# Nanobody mutations against SdhE

The target is FAD assembly factor SdhE from *Candidatus* Tenderia electrophaga.

Target sequence: MSAEPDLNQATKSRLQWRCRRGMLELDLLLQPFVERRYDHLSAEEKQQFHALLDFQDQELLECLMLQKPPEDETLNDIIRKVRNTV

Starting nanobody, numbered sequentially rather than by an antibody scheme: QVQLVESGGGLVQAGDSLRLSCAASGRSSSRYFDGWFRQALGKEREFVAVINARGDFTYYTDSVKGRFTISRDNAKNTVYLQMNSLKPEDTAVYYCARINLFNGFSSSLAGYVDYWGQGTQVTVSS

Folding the sequences together gives this model.
């Protein structure tokens, strides 16, 4: 029995709000990923996704849409997963 | 090369419904959205709704939420826009579009459109 089903829903709802960036291009990449893939990520991958969401919108656009590598190379795999969910 | 052909536009009264269709032909990558933009006289083309290639994710501009529904039938390579409770401010030319977010850089979603349809006029009288 999971001790965290209500906490997991609250966390996912907050995550969905963070993925509403107001830039439509980013919303179309981030929101399907949260709906379909996030729950299947490891704890480390979830941490990496949260770190990715701390980027400014222009940095996110460059990493997700233009394949500009981030300074933190540990984010390359989560970026690839987001791009591939579309 | 993809061709998009819209149909279903017309003249209706406020409160009526219309269904637009967009038939796609040709080859494209598997990572795309299809959608609808509209352009009222004297205004810029604006986003209305998109659906992903699988058909399991949709997104709408605020002014049409709850009234418009985008859907697709992949066996027919066709995308639909069901427009209910139409208002005079919905009057516009409606364009079908295929969008590739990974093909270049732009300051707006319209700049990521690889293929546009010819447009179909929707006129809503009061």
């Amino acid at each position: 029995m999971s001790a965290e089903p209500d906490l997991n829903q609250a966390t996912k709802s907050r995550l969905q709000w963070r993925c509403r960036r107001g830039m439509l291009e980013l919303d179309l990449l981030l929101q399907p990923f949260v709906e379909r893939r996030y729950d299947h990520l490891s704890a480390e991958e979830k941490q990496q996704f949260h770190a990715l969401l701390d980027f400014q919108d222009q940095e996110l656009l460059e990493c997700l849409m233009l394949q500009k590598p981030p300074e933190d190379e540990t984010l390359n795999d989560i970026i690839r997963k987001v791009r591939n969910t579309v | 090369q993809v061709q998009l052909v819209e149909s279903g536009g017309g003249l209706v009264q406020a409160g009526d419904s219309l269904r637009l269709s967009c038939a796609a032909s040709g080859r494209s990558s598997s990572r795309y959205f299809d959608g609808w933009f509209r352009q009222a006289l004297g205004k810029e083309r604006e986003f209305v709704a998109v659906i992903n290639a699988r058909g399991d994710f949709t997104y709408y501009t605020d002014s049409v939420k709850g009234r418009f529904t985008i859907s697709r039938d992949n066996a027919k390579n066709t995308v639909y826009l069901q427009m209910n409770s139409l208002k005079p401010e919905d009057t516009a030319v409606y364009y079908c579009a295929r969008i590739n977010l990974f093909n270049g850089f732009s300051s707006s979603l319209a700049g990521y459109v690889d293929y546009w349809g010819q447009g179909t006029q929707v006129t809503v009288s009061s």

All structures and outcomes here are computed predictions, and none comes from a measurement.

## Step 1: Y32F, F57Y and G104K

In the starting nanobody, Tyr32 in CDR1 has no lasting contact with SdhE, Phe57 in CDR2 lies against target Gln31, Pro32 and Glu35, and Gly104 in CDR3 grazes target Leu66. With all three mutations, the modelled interaction gets stronger, and this variant becomes the parent, the design on which further mutations are made.

Phe32 still makes no steady contact, Tyr57 rests on target Leu28, Gln31 and Pro32, and Lys104 brushes target Met65 and Leu66. Among other shifts, binder Asn103 gains a backbone-to-backbone hydrogen bond with target Met65. No single mutation can be given the credit.

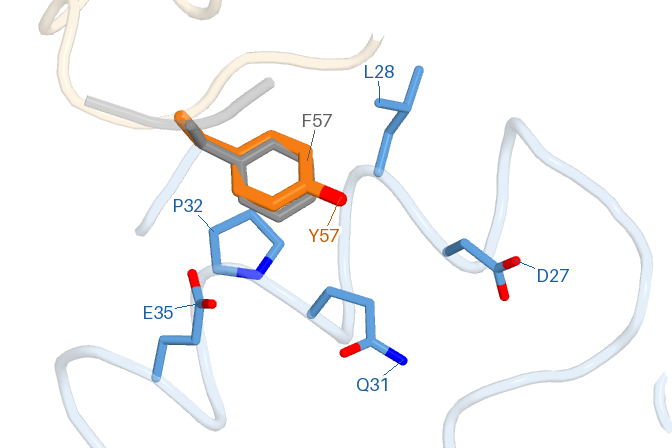
F57Y, with the old side chain in gray, the new one in orange, and target Asp27, Leu28, Gln31, Pro32 and Glu35 in blue. In every panel, a dashed line is a polar contact in that particular model; some don't hold up in repeat predictions, and the text doesn't count them.

## Step 2: F33S, F102L and S106H

Binder Phe33 in CDR1 contacts target Leu28 and Val86. In CDR3, Phe102 sits against target Leu29 and Arg83, while Ser106 just reaches target Glu25. The triple mutant is far less likely to bind, by the model, and is dropped.

It has no reliable placement on SdhE. Removing two aromatic rings from a largely hydrophobic surface is a plausible cause, though His106 may also contribute.

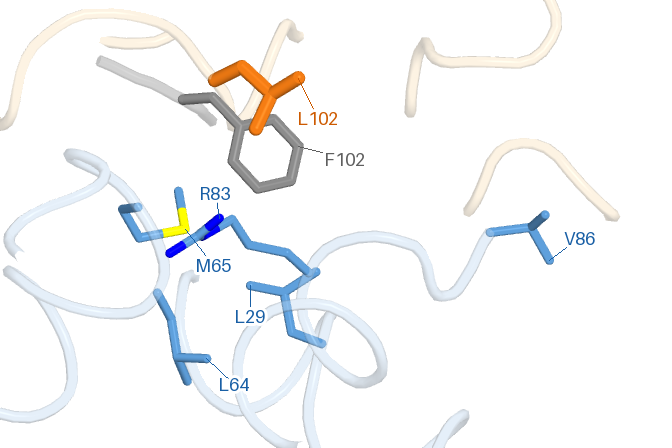
F102L with target Leu29, Leu64, Met65, Arg83 and Val86.

## Step 3: N52S, Y57K and F105W

In CDR2, Asn52 lightly touches target Arg36 and Val86, and Tyr57 covers target Leu28, Gln31 and Pro32. Phe105 in CDR3 meets target Leu61. The modelled interaction gets much weaker, so the parent stays.

The model cannot place this variant with confidence. Lysine may be a poor substitute for a flat ring against the target helix, but the three effects cannot be separated.

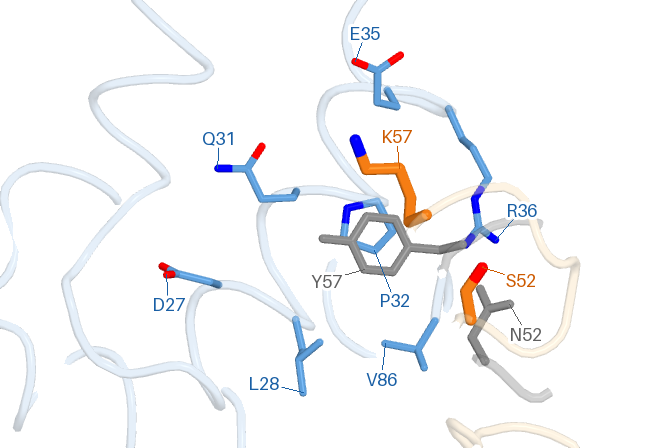
Y57K and N52S with target residues including Leu28, Gln31, Pro32, Arg36 and Val86.

## Step 4: D56Y

Asp56 in CDR2 forms a salt bridge with target Arg36. Tyrosine here makes the nanobody more likely to bind, by the model, and is carried forward.

The salt bridge is gone, and Tyr56 lies against target Pro32 and Arg36. An aromatic ring can cover both proline and the long arginine side chain, which probably outweighs the lost charge pair.

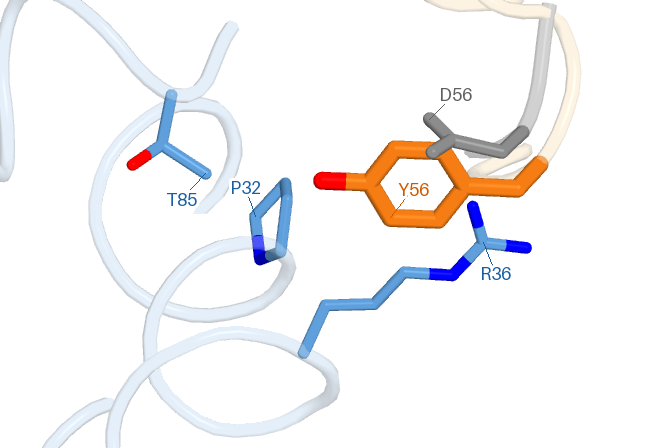
D56Y with target Pro32, Arg36 and Thr85.

## Step 5: S108T

Ser108 in CDR3 makes only glancing contact with target Glu25. The modelled interaction is essentially unchanged by threonine, and the parent keeps serine.

Thr108 touches the same glutamate just as lightly, so the added methyl group seems to find nothing useful to cover.

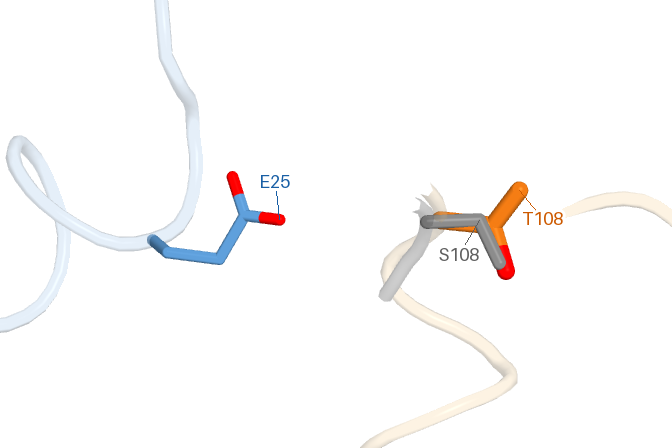
S108T with target Glu25.

## Step 6: Y57Q

Binder Tyr57 spans Leu28, Gln31 and Pro32 on the target helix. With glutamine in its place, the modelled interaction gets far weaker, and the mutation is discarded.

No dependable binding position emerges. This single change suggests that the ring matters: glutamine can form hydrogen bonds, but lacks the broad, rigid face shared by tyrosine and the original phenylalanine.

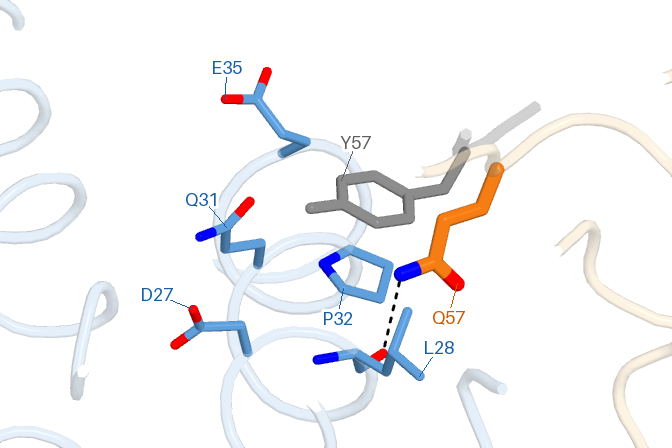
Y57Q with target Asp27, Leu28, Gln31, Pro32 and Glu35.

## Step 7: Y56N

Tyr56 in CDR2 rests on target Pro32 and Arg36. By the model, the asparagine variant is less likely to bind, so tyrosine stays.

Asn56 still reaches target Arg36 but no longer covers Pro32, and neighbouring binder Tyr57 loses its contact with target Leu28. Like the original aspartate, asparagine is probably too small to span the site.

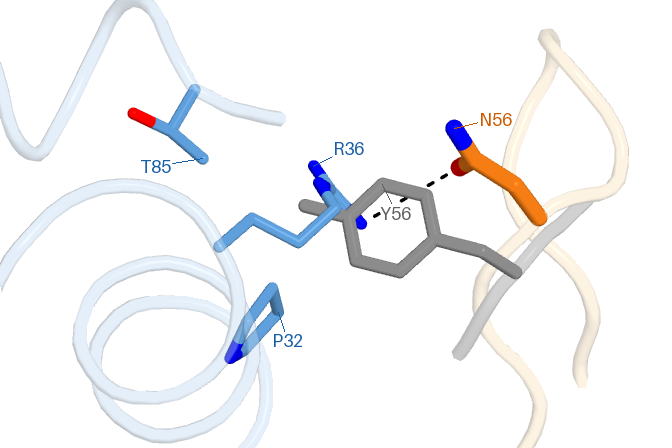
Y56N with target Pro32, Arg36 and Thr85.

## Step 8: R31K

Arg31 in CDR1 contacts target Val86 and sits near another positive charge, target Arg83. Lysine leaves the nanobody about as likely to bind, by the model, and is not adopted.

Lys31 keeps the valine contact and hydrogen-bonds to target Asn84, but the like charges remain close. The two long, basic side chains appear interchangeable here.

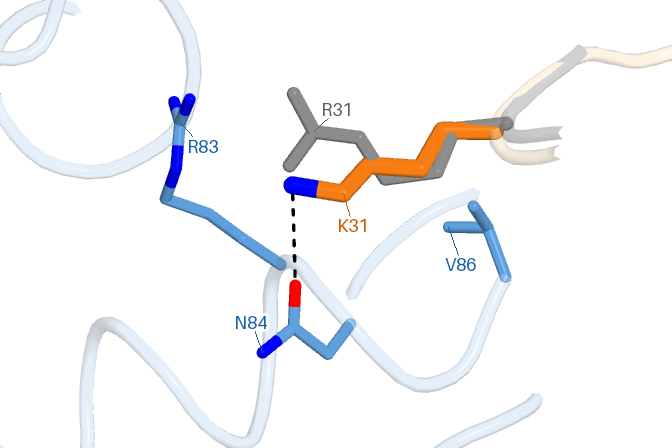
R31K with target Arg83, Asn84 and Val86.

## Step 9: N103K

The backbone of Asn103 in CDR3 hydrogen-bonds to the backbone of target Met65. The modelled interaction gets weaker with lysine, and the parent is retained.

Lys103 loses that bond and only skims target Met65 and Leu66. A side chain can influence a main-chain bond through loop shape, and asparagine may favor the conformation this one needs.

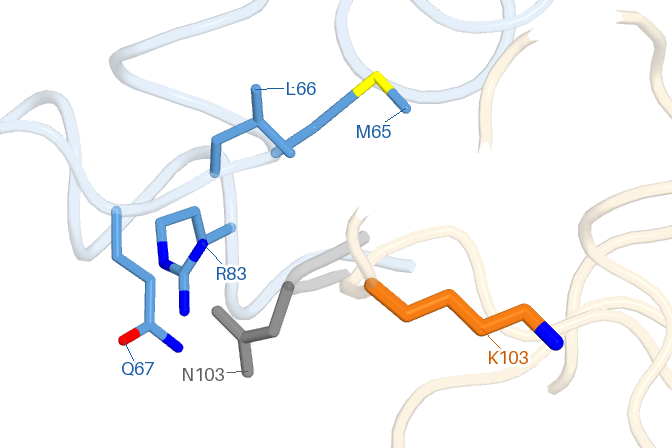
N103K with target Met65, Leu66, Gln67 and Arg83.

## Step 10: L101N

Leu101 in CDR3 nestles among target Glu25, Leu28, Leu29 and Met65. The model makes the asparagine variant much less likely to bind, and leucine is kept.

The predicted complex is too uncertain to read contacts from. Asparagine is close to leucine in size, so the likely problem is a polar amide in a mostly hydrophobic site.

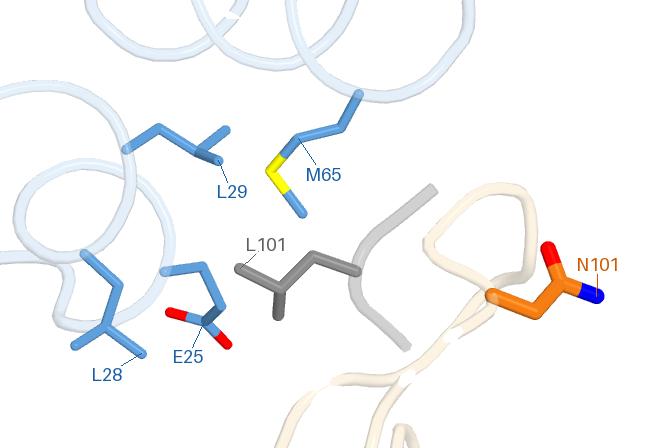
L101N, laid onto the parent's pose, with target Glu25, Leu28, Leu29 and Met65.

## Step 11: R31Y

Binder Arg31 touches target Val86, with its charge close to that of target Arg83. Replacing it with tyrosine weakens the modelled interaction, so arginine remains.

Tyr31 leans on target Asn84 instead of Val86. Removing the like-charge pairing is evidently not enough. Since lysine is tolerated, a flexible side chain may fit here better than a ring.

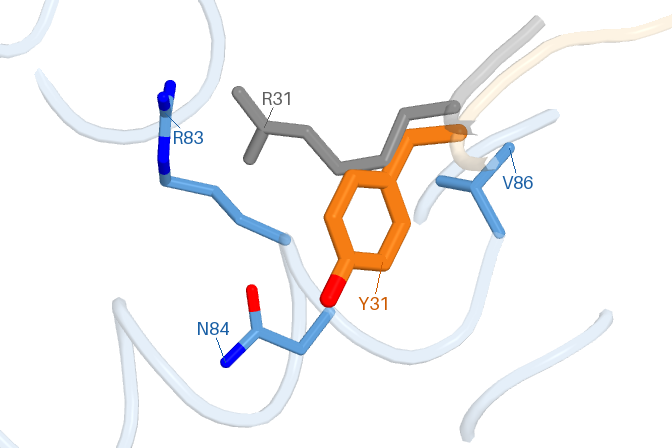
R31Y with target Arg83, Asn84 and Val86.

## Step 12: R54M

In the parent, Arg54 in CDR2 scarcely reaches Val86, the last residue of the target chain. Methionine gives a stronger modelled interaction, and this variant becomes the parent.

Met54 settles against target Val86, and their backbones form a hydrogen bond. Binder Asn52 also gains a hydrogen bond to that valine's backbone, while binder Arg31, Phe33 and Phe102 lose their contacts with it. The uncharged, hydrophobic methionine probably helps the target's tail lie along CDR2.

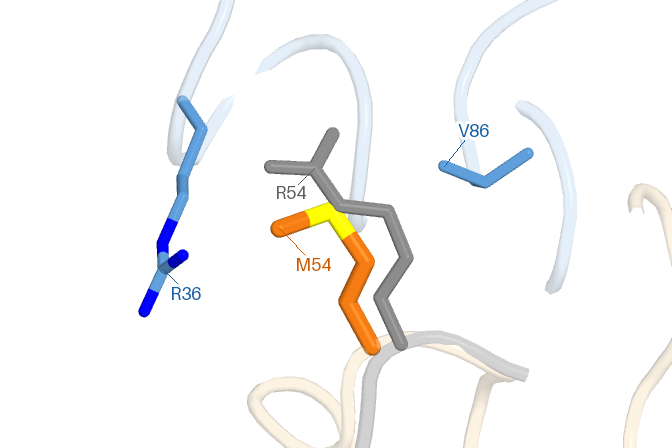
R54M with target Arg36 and Val86.

## Step 13: L101F

Binder Leu101 still contacts target Glu25, Leu28, Leu29 and Met65. With phenylalanine, the modelled interaction gets much weaker, and the parent stands.

Phe101 keeps the other partners but loses target Leu29, and the backbone bond between binder Met54 and target Val86 disappears. Taken with L101N, this suggests that the site selects for shape as well as hydrophobicity.

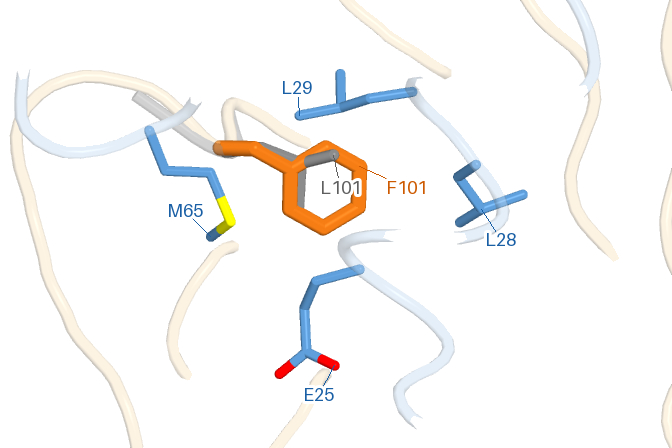
L101F with target Glu25, Leu28, Leu29 and Met65.

## Step 14: N52V

Asn52 in CDR2 lies against target Val86 and hydrogen-bonds to its backbone. The mutant is less likely to bind, by the model, and is set aside.

Val52 keeps the packing, but its side chain cannot form the bond. Binder Met54 also loses its bond to target Val86, and binder Tyr56 loses a hydrogen bond to target Pro32 and contact with Glu35. The asparagine amide may therefore help position the whole loop.

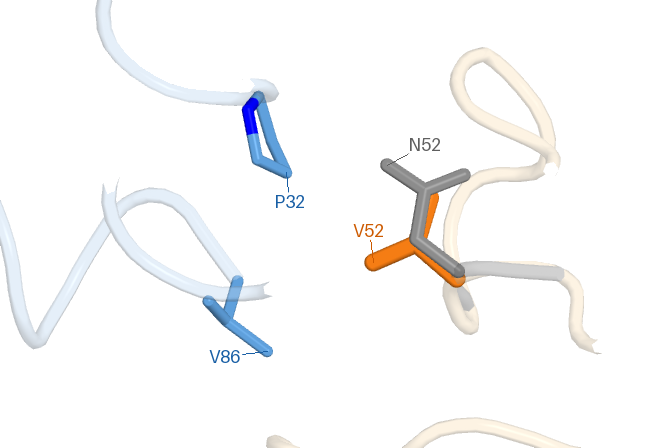
N52V with target Pro32 and Val86.

## Step 15: Y57Q

This mutation returns in a parent carrying Met54, where binder Tyr57 still lies on target Leu28, Gln31 and Pro32. The variant is far less likely to bind, by the model, and tyrosine is retained.

As in step 6, no trustworthy arrangement is found. The added bonds to the target's tail apparently cannot make up for the missing ring.

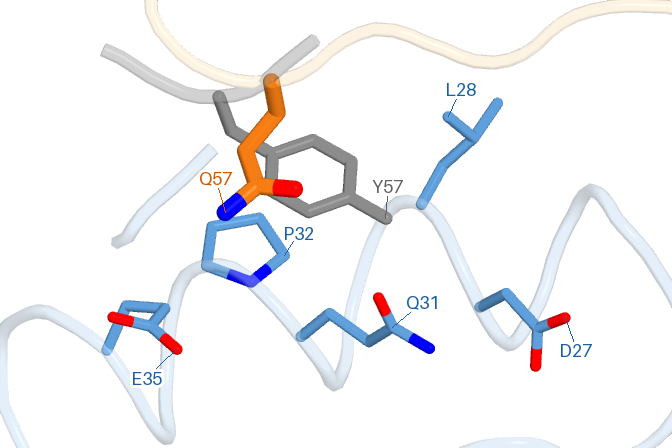
Y57Q beside target Asp27, Leu28, Gln31, Pro32 and Glu35.

## Step 16: Y56G

Binder Tyr56 now covers target Pro32, Glu35 and Arg36 and hydrogen-bonds to the proline's backbone. Glycine makes the modelled interaction far weaker and is not kept.

Gly56 only brushes target Arg36. Binder Asn52 and Met54 lose their hydrogen bonds to target Val86, and Met54 loses its packing there too. Glycine removes the contact surface and probably loosens CDR2 as well.

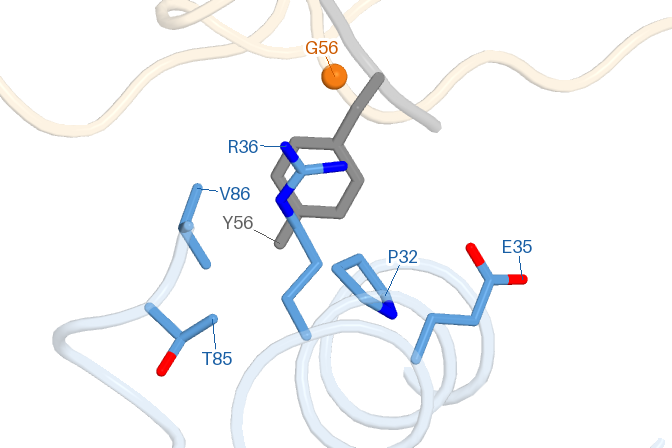
Y56G with target Pro32, Glu35, Arg36, Thr85 and Val86.

## The design with Y32F, R54M, D56Y, F57Y and G104K

The best design is the parent from step 12. By the model, it is far more likely to bind than the starting nanobody, and its interface is predicted with confidence.

Final sequence: QVQLVESGGGLVQAGDSLRLSCAASGRSSSRFFDGWFRQALGKEREFVAVINAMGYYTYYTDSVKGRFTISRDNAKNTVYLQMNSLKPEDTAVYYCARINLFNKFSSSLAGYVDYWGQGTQVTVSS

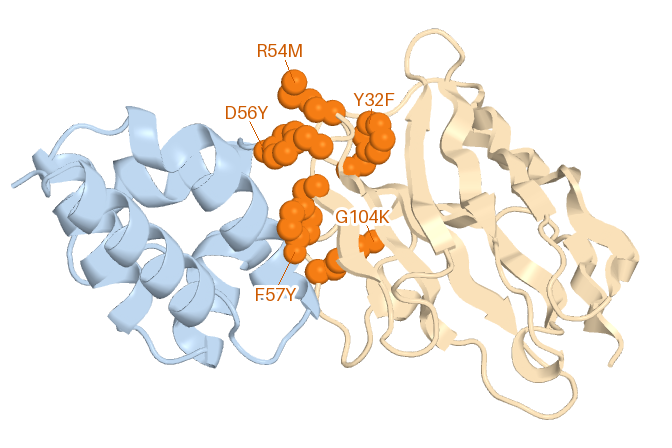
The final complex, with SdhE in pale blue, the nanobody in pale orange and the mutated side chains as orange spheres.

## What the predictions favor against SdhE

The predictions favor aromatic rings at binder positions 56 and 57, both tyrosine here, covering the target's helical surface from Leu28 to Arg36. They also favor Met54 and Asn52 in CDR2, which hold target Val86 through packing and hydrogen bonds to its backbone.

In CDR3, leucine suits position 101, against target Leu28, Leu29 and Met65, and Asn103 supports a backbone bond to target Met65. Binder Phe33, Phe102 and Phe105 add hydrophobic contacts, though none is tested alone. Binder position 31 accepts arginine or lysine.

By the model, the binder mutations to avoid are small side chains at 56, loss of the ring at 57, a polar or bulkier residue at 101, valine at 52, lysine at 103 and tyrosine at 31.